Mutating a helical minibinder against a bacterial pleckstrin homology domain

The target is a bacterial pleckstrin homology domain-containing protein from Cyanophyceae, possibly just one domain of it. Its binding site mixes exposed hydrophobic side chains with several arginines.

Target sequence: MNLTLTADTFSVELEPMERFWAFHLGARIDIPRAHIQSVSSTMPPLSWRVLRAPGTGLPWLVAGTFYTELGREFWYITQRDRVLTLDLTSQDYYKRLILTVEDPSAWIAQLQPLL

Starting binder, 94 residues: DREEEKREYFLIYLALNDLEDQARDAARGEDNPSVRAAYRGMVSFIEEVKEKIREFLEVEDDEELLDELEEEVEELLDELDVAKTAFFAFLASQ

Computed backbone of the complex, before any changes:
């Protein structure tokens, strides 16, 4: 997974195997930087039944598009203690992204001042 | 509780709608006829899963029928996961 931040765009690039695990047919998710409303490292729960949605719902890998009370979300979690959570606008395709990243604290420090 | 279960299956139904839309869009943009047909096959199978979920959601008070339909839904979700594996292997071969 490759994350990039430009002046106006936050981008998630999925590798082929990540698209397989997430059952995500597109390789790229682009978010206008101004649409990021909050950043955190918290992971909300999903029920075991909702995890049956297309994708992967294993104790060590939660990957896919899931619907919650917020709407459509994209999850890619390989380590639950290293997640970056981005809350987006109600007008975005995904209302929230929840991603395992190498250094969530570094991303939060970079993004939080721009909110 | 059956109300919570139905809400959860409805959320899965919405995720299947999203995947179906992605597959239809991918098929529309695909020049390779074999790959386009693979996307259309995926759409058709997703419709089958969605129909079974709709059947479950429409039953009110027949617990035996609800149990049967739930089992069928779960079997179709397992089959979709197998189909995912075959589909991505096919794409990698193109």
């Amino acid at each position: 997974m490759n994350l990039t931040l430009t002046a106006d765009t936050f981008s998630v690039e999925l590798e082929p195997m990540e698209r397989f695990w997430a059952f995500h047919l597109g390789a790229r998710i682009d978010i206008p930087r101004a649409h990021i409303q909050s950043v955190s490292s918290t992971m909300p729960p999903l029920s075991w039944r909702v995890l049956r949605a297309p994708g992967t719902g294993l104790p060590w890998l939660v990957a896919g598009t899931f619907y919650t009370e917020l709407g459509r979300e994209f999850w890619y979690i390989t380590q639950r203690d290293r997640v970056l959570t981005l809350d987006l606008t109600s007008q975005d395709y995904y209302k929230r992204l929840i991603l395992t990243v190498e250094d969530p604290s570094a991303w939060i420090a970079q993004l939080q001042p721009l909110l | 509780d059956r109300e919570e279960e139905k809400r959860e299956y409805f959320l899965i139904y919405l995720a299947l709608n999203d995947l179906e839309d992605q597959a239809r869009d991918a098929a529309r943009g695909e020049d390779n006829p074999s790959v386009r047909a693979a996307y259309r096959g995926m759409v058709s199978f997703i419709e089958e899963v969605k129909e079974k979920i709709r059947e479950f959601l429409e039953v009110e008070d027949d617990e035996e029928l609800l149990d049967e339909l739930e089992e069928e839904v779960e079997e179709l979700l397992d089959e979709l996961d197998v189909a995912k594996t075959a589909f991505f292997a096919f794409l990698a071969s193109q």

Binder helix 1 runs past target R49, V50, Y67, R72 and L25, while helix 3 faces target R52, F20 and F23. Nothing here is measured in a lab: all structures and outcomes come from computational prediction. Each candidate adds mutations to the current lead, initially the starting binder, and is compared with it.

1. The first candidate is Q22L/E74D. Binder Q22 hydrogen bonds to the backbone of target L25, and E74 holds target R52 through a salt bridge and a backbone hydrogen bond. For this variant, the predicted interface is far worse. No reliable binding arrangement emerges. Leucine cannot make glutamine's hydrogen bond and aspartate has less reach than glutamate, so either could be responsible.

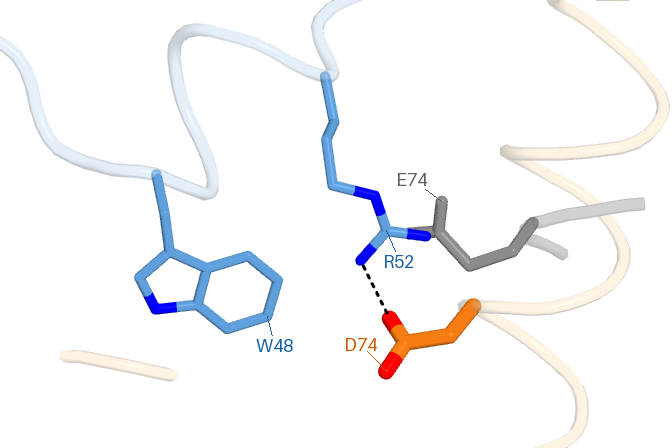
E74D near target W48 and R52, with the old side chain in gray, the new one in orange and target residues in blue. The close-ups each come from a single predicted structure, whose polar contacts are dashed; the description keeps to bonds found in a majority of the models.

2. Next is E5Y/L11V/D18I/E74Q. Binder E5, D18 and E74 pair with target R49, R72 and R52 respectively, and L11 rests against target Y67. With these mutations, the binder is predicted to grip far worse. Its placement is uncertain, plausibly because so much of the negative charge facing the arginines disappears at once.

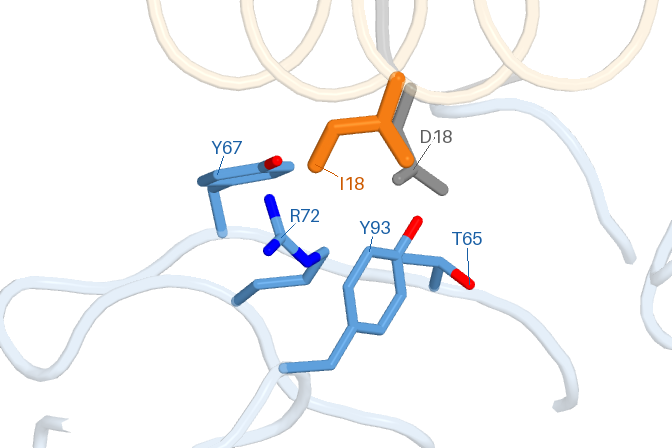
D18I, overlaid on the earlier pose, with target T65, Y67, R72 and Y93.

3. In L14I/E70P/E74R/F88M, the original L14 touches target Y67, E70 and E74 pair with target R49 and R52, and F88 lies against target R19, F20 and F23. Predicted affinity drops sharply. There is no dependable pose to inspect, but proline could disrupt helix 3, and arginine at 74 would face a like charge.

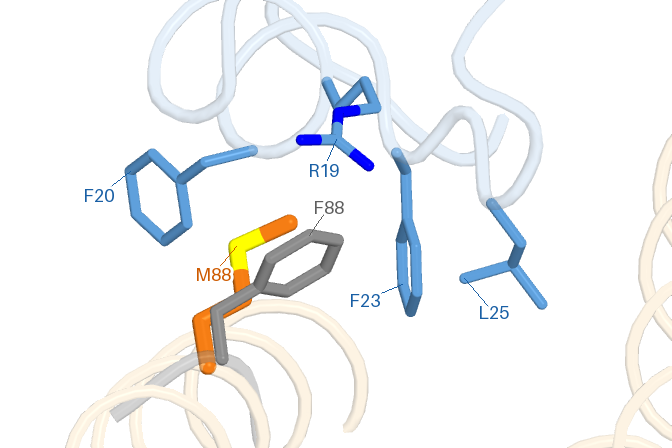
F88M, overlaid on the earlier pose, with target R19, F20, F23 and L25.

4. Y9Q/Q22H alters Y9, which leans on target R49, and Q22, the partner of target L25's backbone. The modelled interface is far worse, and the binder's position is unresolved. Histidine can hydrogen bond but may lack glutamine's geometry; losing the tyrosine ring could matter too.

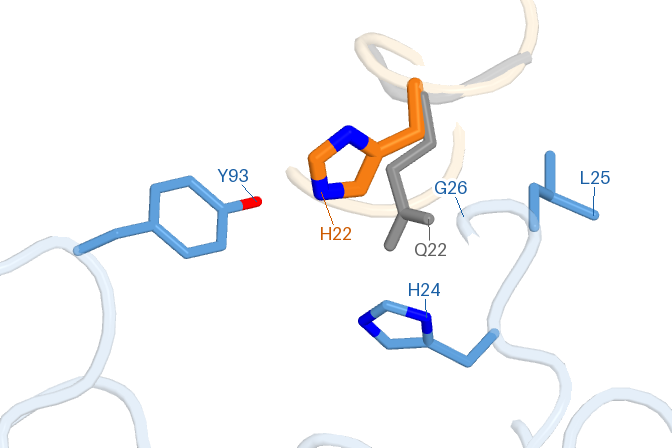
Q22H, overlaid on the earlier pose, with target H24, L25, G26 and Y93.

5. Now take I12A/L14F/Y39L/K84R. I12 contacts target R49, V50 and A53, L14 meets target Y67, and Y39 meets target L25. K84 lies along target F20 and F23 and hydrogen bonds to the backbone of target F20 and G55. The predicted grip is much weaker, with no trustworthy pose. Alanine may leave a gap, and arginine's broad tip may not fit where lysine's amine does.

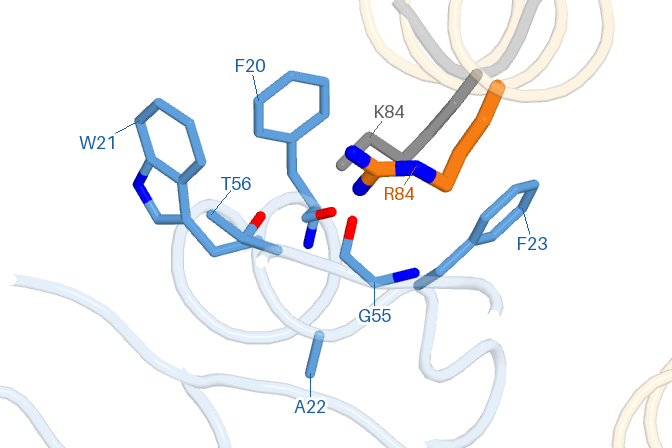
K84R, overlaid on the earlier pose, with target F20, W21, F23, G55 and T56.

6. D18G/E70T replaces two acids: D18 pairs with target R72 and hydrogen bonds to target Y93, while E70 pairs with target R49. Computed affinity falls steeply, and the complex is poorly defined. Neither replacement can form a salt bridge, and glycine may also loosen helix 1.

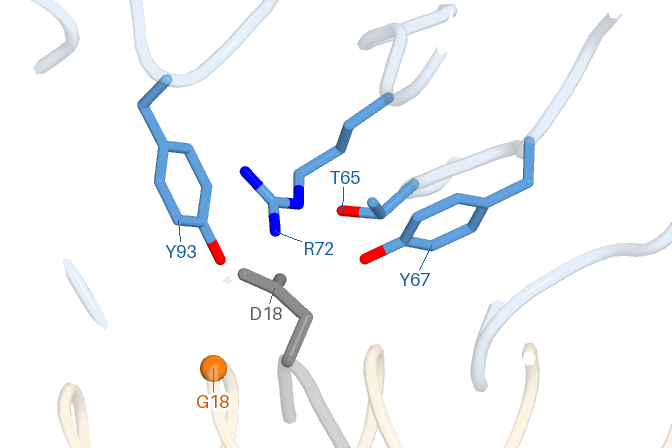
D18G with target T65, Y67, R72 and Y93.

7. In E5R/L11F/L14F/K84M, the outgoing residues are E5 at target R49, both leucines at target Y67, and K84 at target F20, F23 and G55. The interface is predicted to be far worse, without a credible pose. Methionine keeps lysine's greasy stem but loses its hydrogen-bonding tip, which is one suspect alongside charge reversal and crowding.

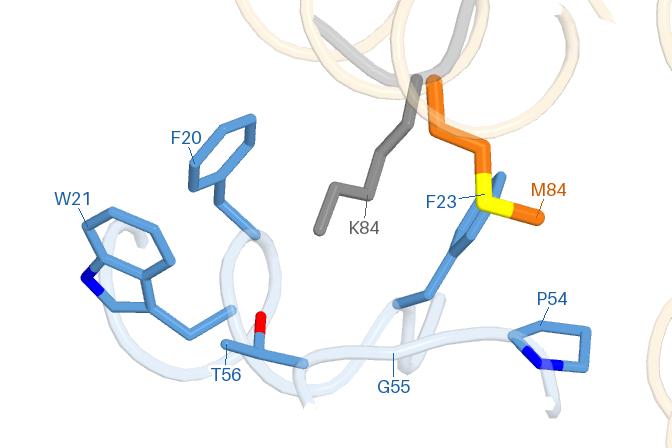
K84M, overlaid on the earlier pose, with target F20, W21, F23, P54, G55 and T56.

8. E5K/T85S changes E5, paired with target R49, and T85, which only grazes target F20. This binder is expected to grip far worse, and it finds no well-defined position. Repulsion between lysine and target R49 is a reasonable guess, though serine's contribution is unknown.

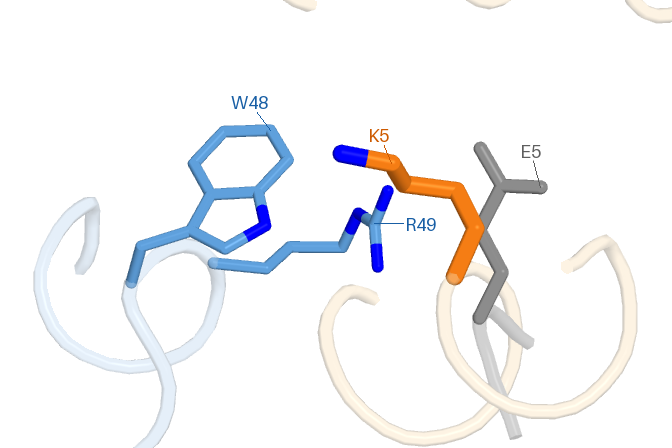
E5K, overlaid on the earlier pose, with target W48 and R49.

9. Next comes E8D/L11Y/N17R/T85V. E8 hydrogen bonds to target S47, pairs with target R49 and touches target V50. L11 meets target Y67, N17 has no consistent partner, and T85 grazes target F20. Predicted affinity goes up, making this the current lead. D8 keeps the glutamate's contacts, Y11 spreads across target V50, Y67 and T68, and V85 settles against target F20. R17 hydrogen bonds to target Y67, despite sitting near the like charge of target R72. Binder D18 switches its hydrogen bond from target Y93 to Y67, and D81 pairs with target R52, while E5 and E70 lose their salt bridges to target R49. Fuller coverage around target Y67 and F20 probably helps, but no single mutation can be credited.

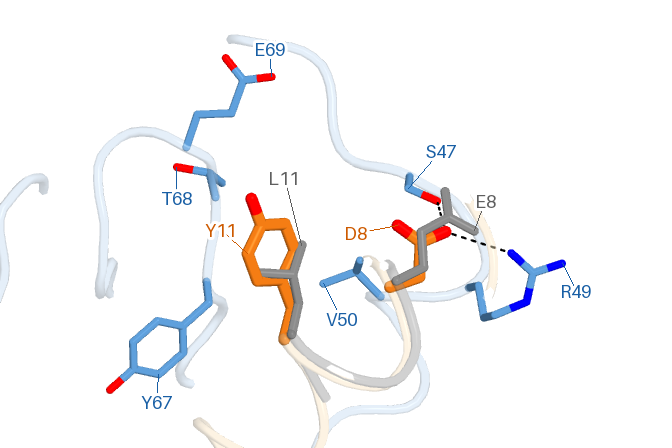
E8D and L11Y with target S47, R49, V50, Y67, T68 and E69.

10. Q22F/K84T replaces Q22 and K84, which both hydrogen bond to target backbone, at L25 and at F20 and G55 respectively. The predicted interface is far worse. F22 contacts target F23 and L25, and T84 contacts target F23 and G57, but those hydrogen bonds are gone. The new packing apparently cannot compensate for them.

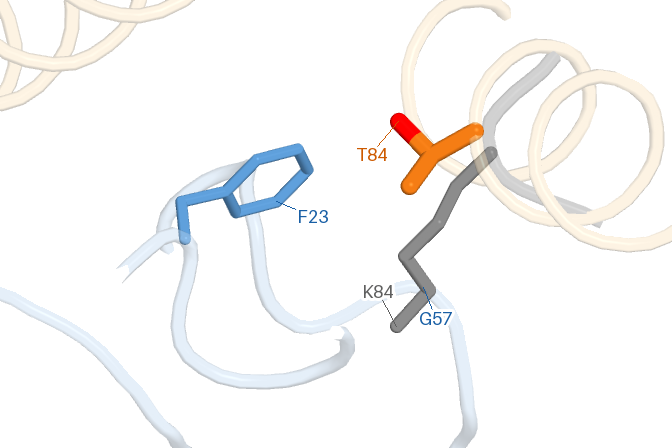
K84T with target F23 and G57, the old binder overlaid on the new pose.

11. E48K/V73I changes positions in helices 2 and 3, neither in regular contact with the target. With this pair, the binder is predicted to grip better, and it becomes the current lead. The new side chains have no steady target partner either, although Y11 gains a hydrogen bond to the backbone of target E69. The effect may be indirect; the contacts do not show how it arises.

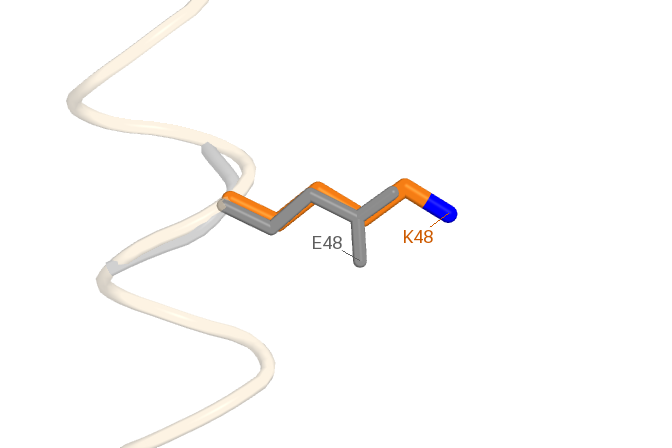
E48K, with no target residue close enough to be drawn.

12. In E4Y/E5Q, the original E4 brushes target R49 and E5 rests against it. Predicted affinity goes down. Y4 still only brushes that arginine, and Q5 has no lasting contact. Negative charge near target R49 may help even without a stable salt bridge.

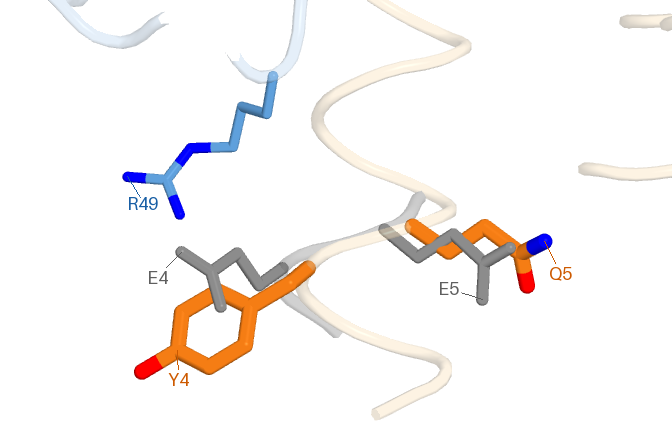
E5Q and E4Y with target R49.

13. Y9F/L14M/L77F/F87L swaps residues touching target R49, Y67, R52 and, faintly, L25, in that order. The modelled interface is worse. F9 loses target R49 and F77 only skims target R52, while M14 and L87 keep their predecessors' contacts. Binder D8 also loses target S47 and V50. These conservative-looking swaps seem to loosen the fit around both arginines.

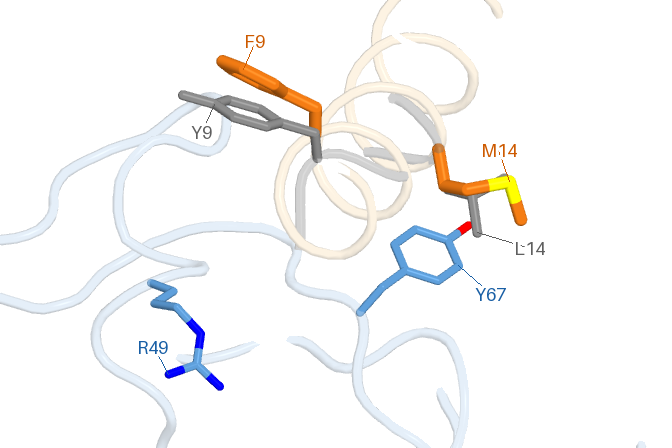
L14M and Y9F with target R49 and Y67.

14. L14F/K84W puts aromatics in place of L14, at target Y67, and K84, at target F20, F23 and G55. The predicted grip is far worse. F14 still meets target Y67. W84 contacts target F20, F23 and L25 and keeps the backbone hydrogen bond to F20, but not to G55. Binder D8 loses target S47 and V50, suggesting that the added bulk disturbs the seating of helix 1.

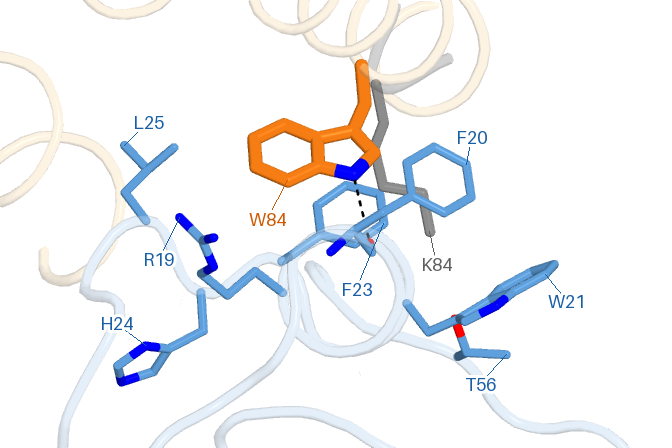
K84W with target R19, F20, W21, F23, H24, L25 and T56.

15. E74D/F88M changes E74, bound to target R52, and F88, against target R19, F20 and F23. Expected affinity drops a long way. D74 keeps the salt bridge but not the backbone hydrogen bond, and M88 loses target R19. Binder R17 and Q22 also lose their hydrogen bonds to target Y67 and L25. Charge and hydrophobicity are preserved, so side-chain shape probably matters.

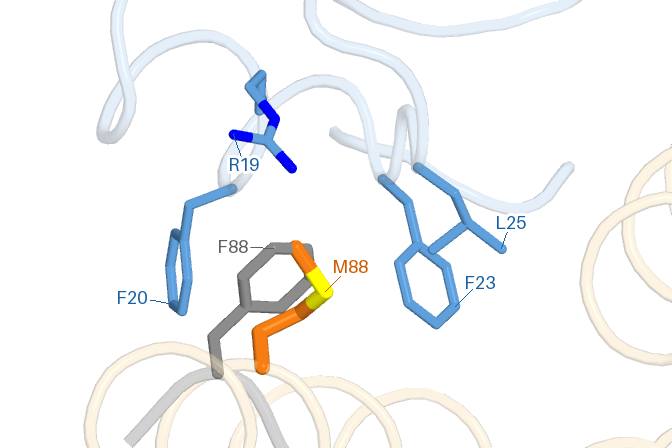
F88M with target R19, F20, F23 and L25.

16. Y11R/L14V replaces Y11, which covers target V50, Y67 and T68 and bonds to the target E69 backbone, and L14, beside target Y67. The computed interface is worse. R11 retains only target Y67 and T68, V14 still touches Y67, and binder R17 loses its hydrogen bond there. Tyrosine's ring and hydroxyl likely suit this patch better, though valine may share the blame.

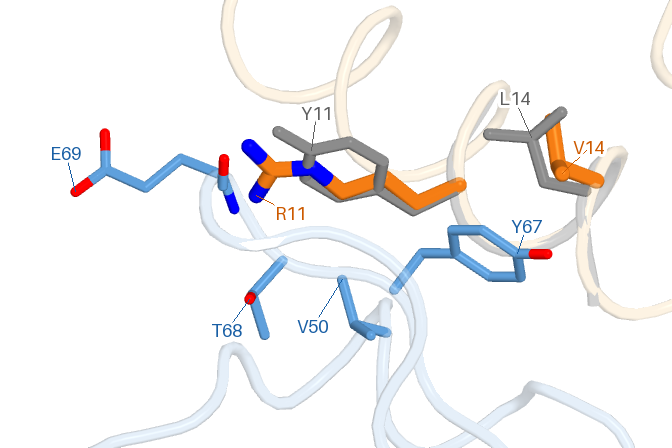
Y11R and L14V with target V50, Y67, T68 and E69.

17. In E5I/L80K/K84R/F88K, the original E5 touches target R49, while L80, K84 and F88 all meet target F23, the latter two also F20. The binder is predicted to grip far worse. I5 keeps its contact, but the pose shifts and K80, R84 and K88 all lack steady target partners. Crowding positive charge against an aromatic patch probably pushes helix 3 away.

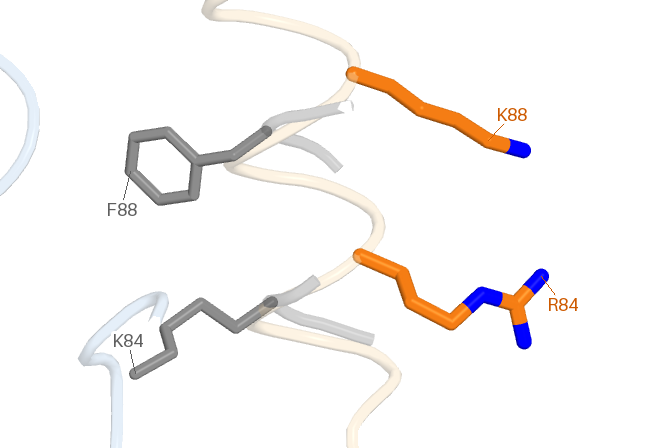
K84R and F88K, the old binder overlaid on the new pose, with no target residue close enough to be drawn.

The best design is candidate 11, carrying E8D/L11Y/N17R/E48K/V73I/T85V. Its predicted binding is far better than the starting binder's, and its interface is modelled with confidence.

Final sequence: DREEEKRDYFYIYLALRDLEDQARDAARGEDNPSVRAAYRGMVSFIEKVKEKIREFLEVEDDEELLDELEEEIEELLDELDVAKVAFFAFLASQ

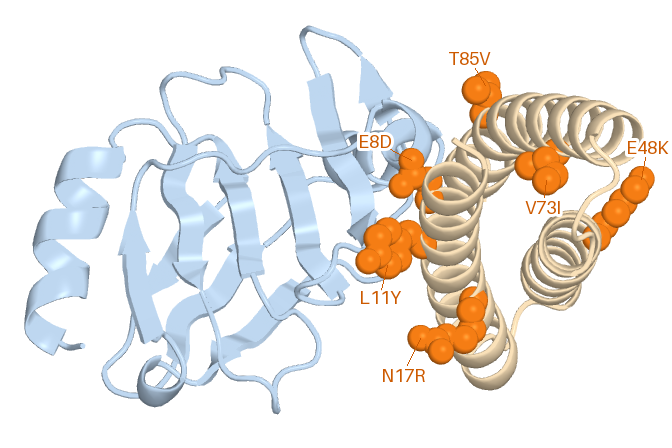
The final complex, with the target in pale blue, the binder in pale orange and side chains that differ from the start as orange spheres.

So what does this target want? Every candidate combines mutations, so individual preferences remain inferences. The predictions favor acids facing the target's arginines: binder D8 at R49, D18 at R72, and E74, D78 and D81 at R52. They favor hydrophobic cover from binder L19, M42, L80, V85 and F88 over the target F20/F23 patch, and from I12 at target V50. Around target Y67, the preferred combination is binder Y11, L14 and a hydrogen-bonding R17.

The predictions also favor keeping Q22, E74 and K84, whose particular shapes appear to suit their hydrogen bonds; every candidate altering any of them fares far worse. They argue against positive charge at binder 5 or 74, lysine in place of L80 or F88, extra bulk at 84, and proline or glycine within the contacting helices. Positions off the interface, such as 48 and 73, are worth exploring too.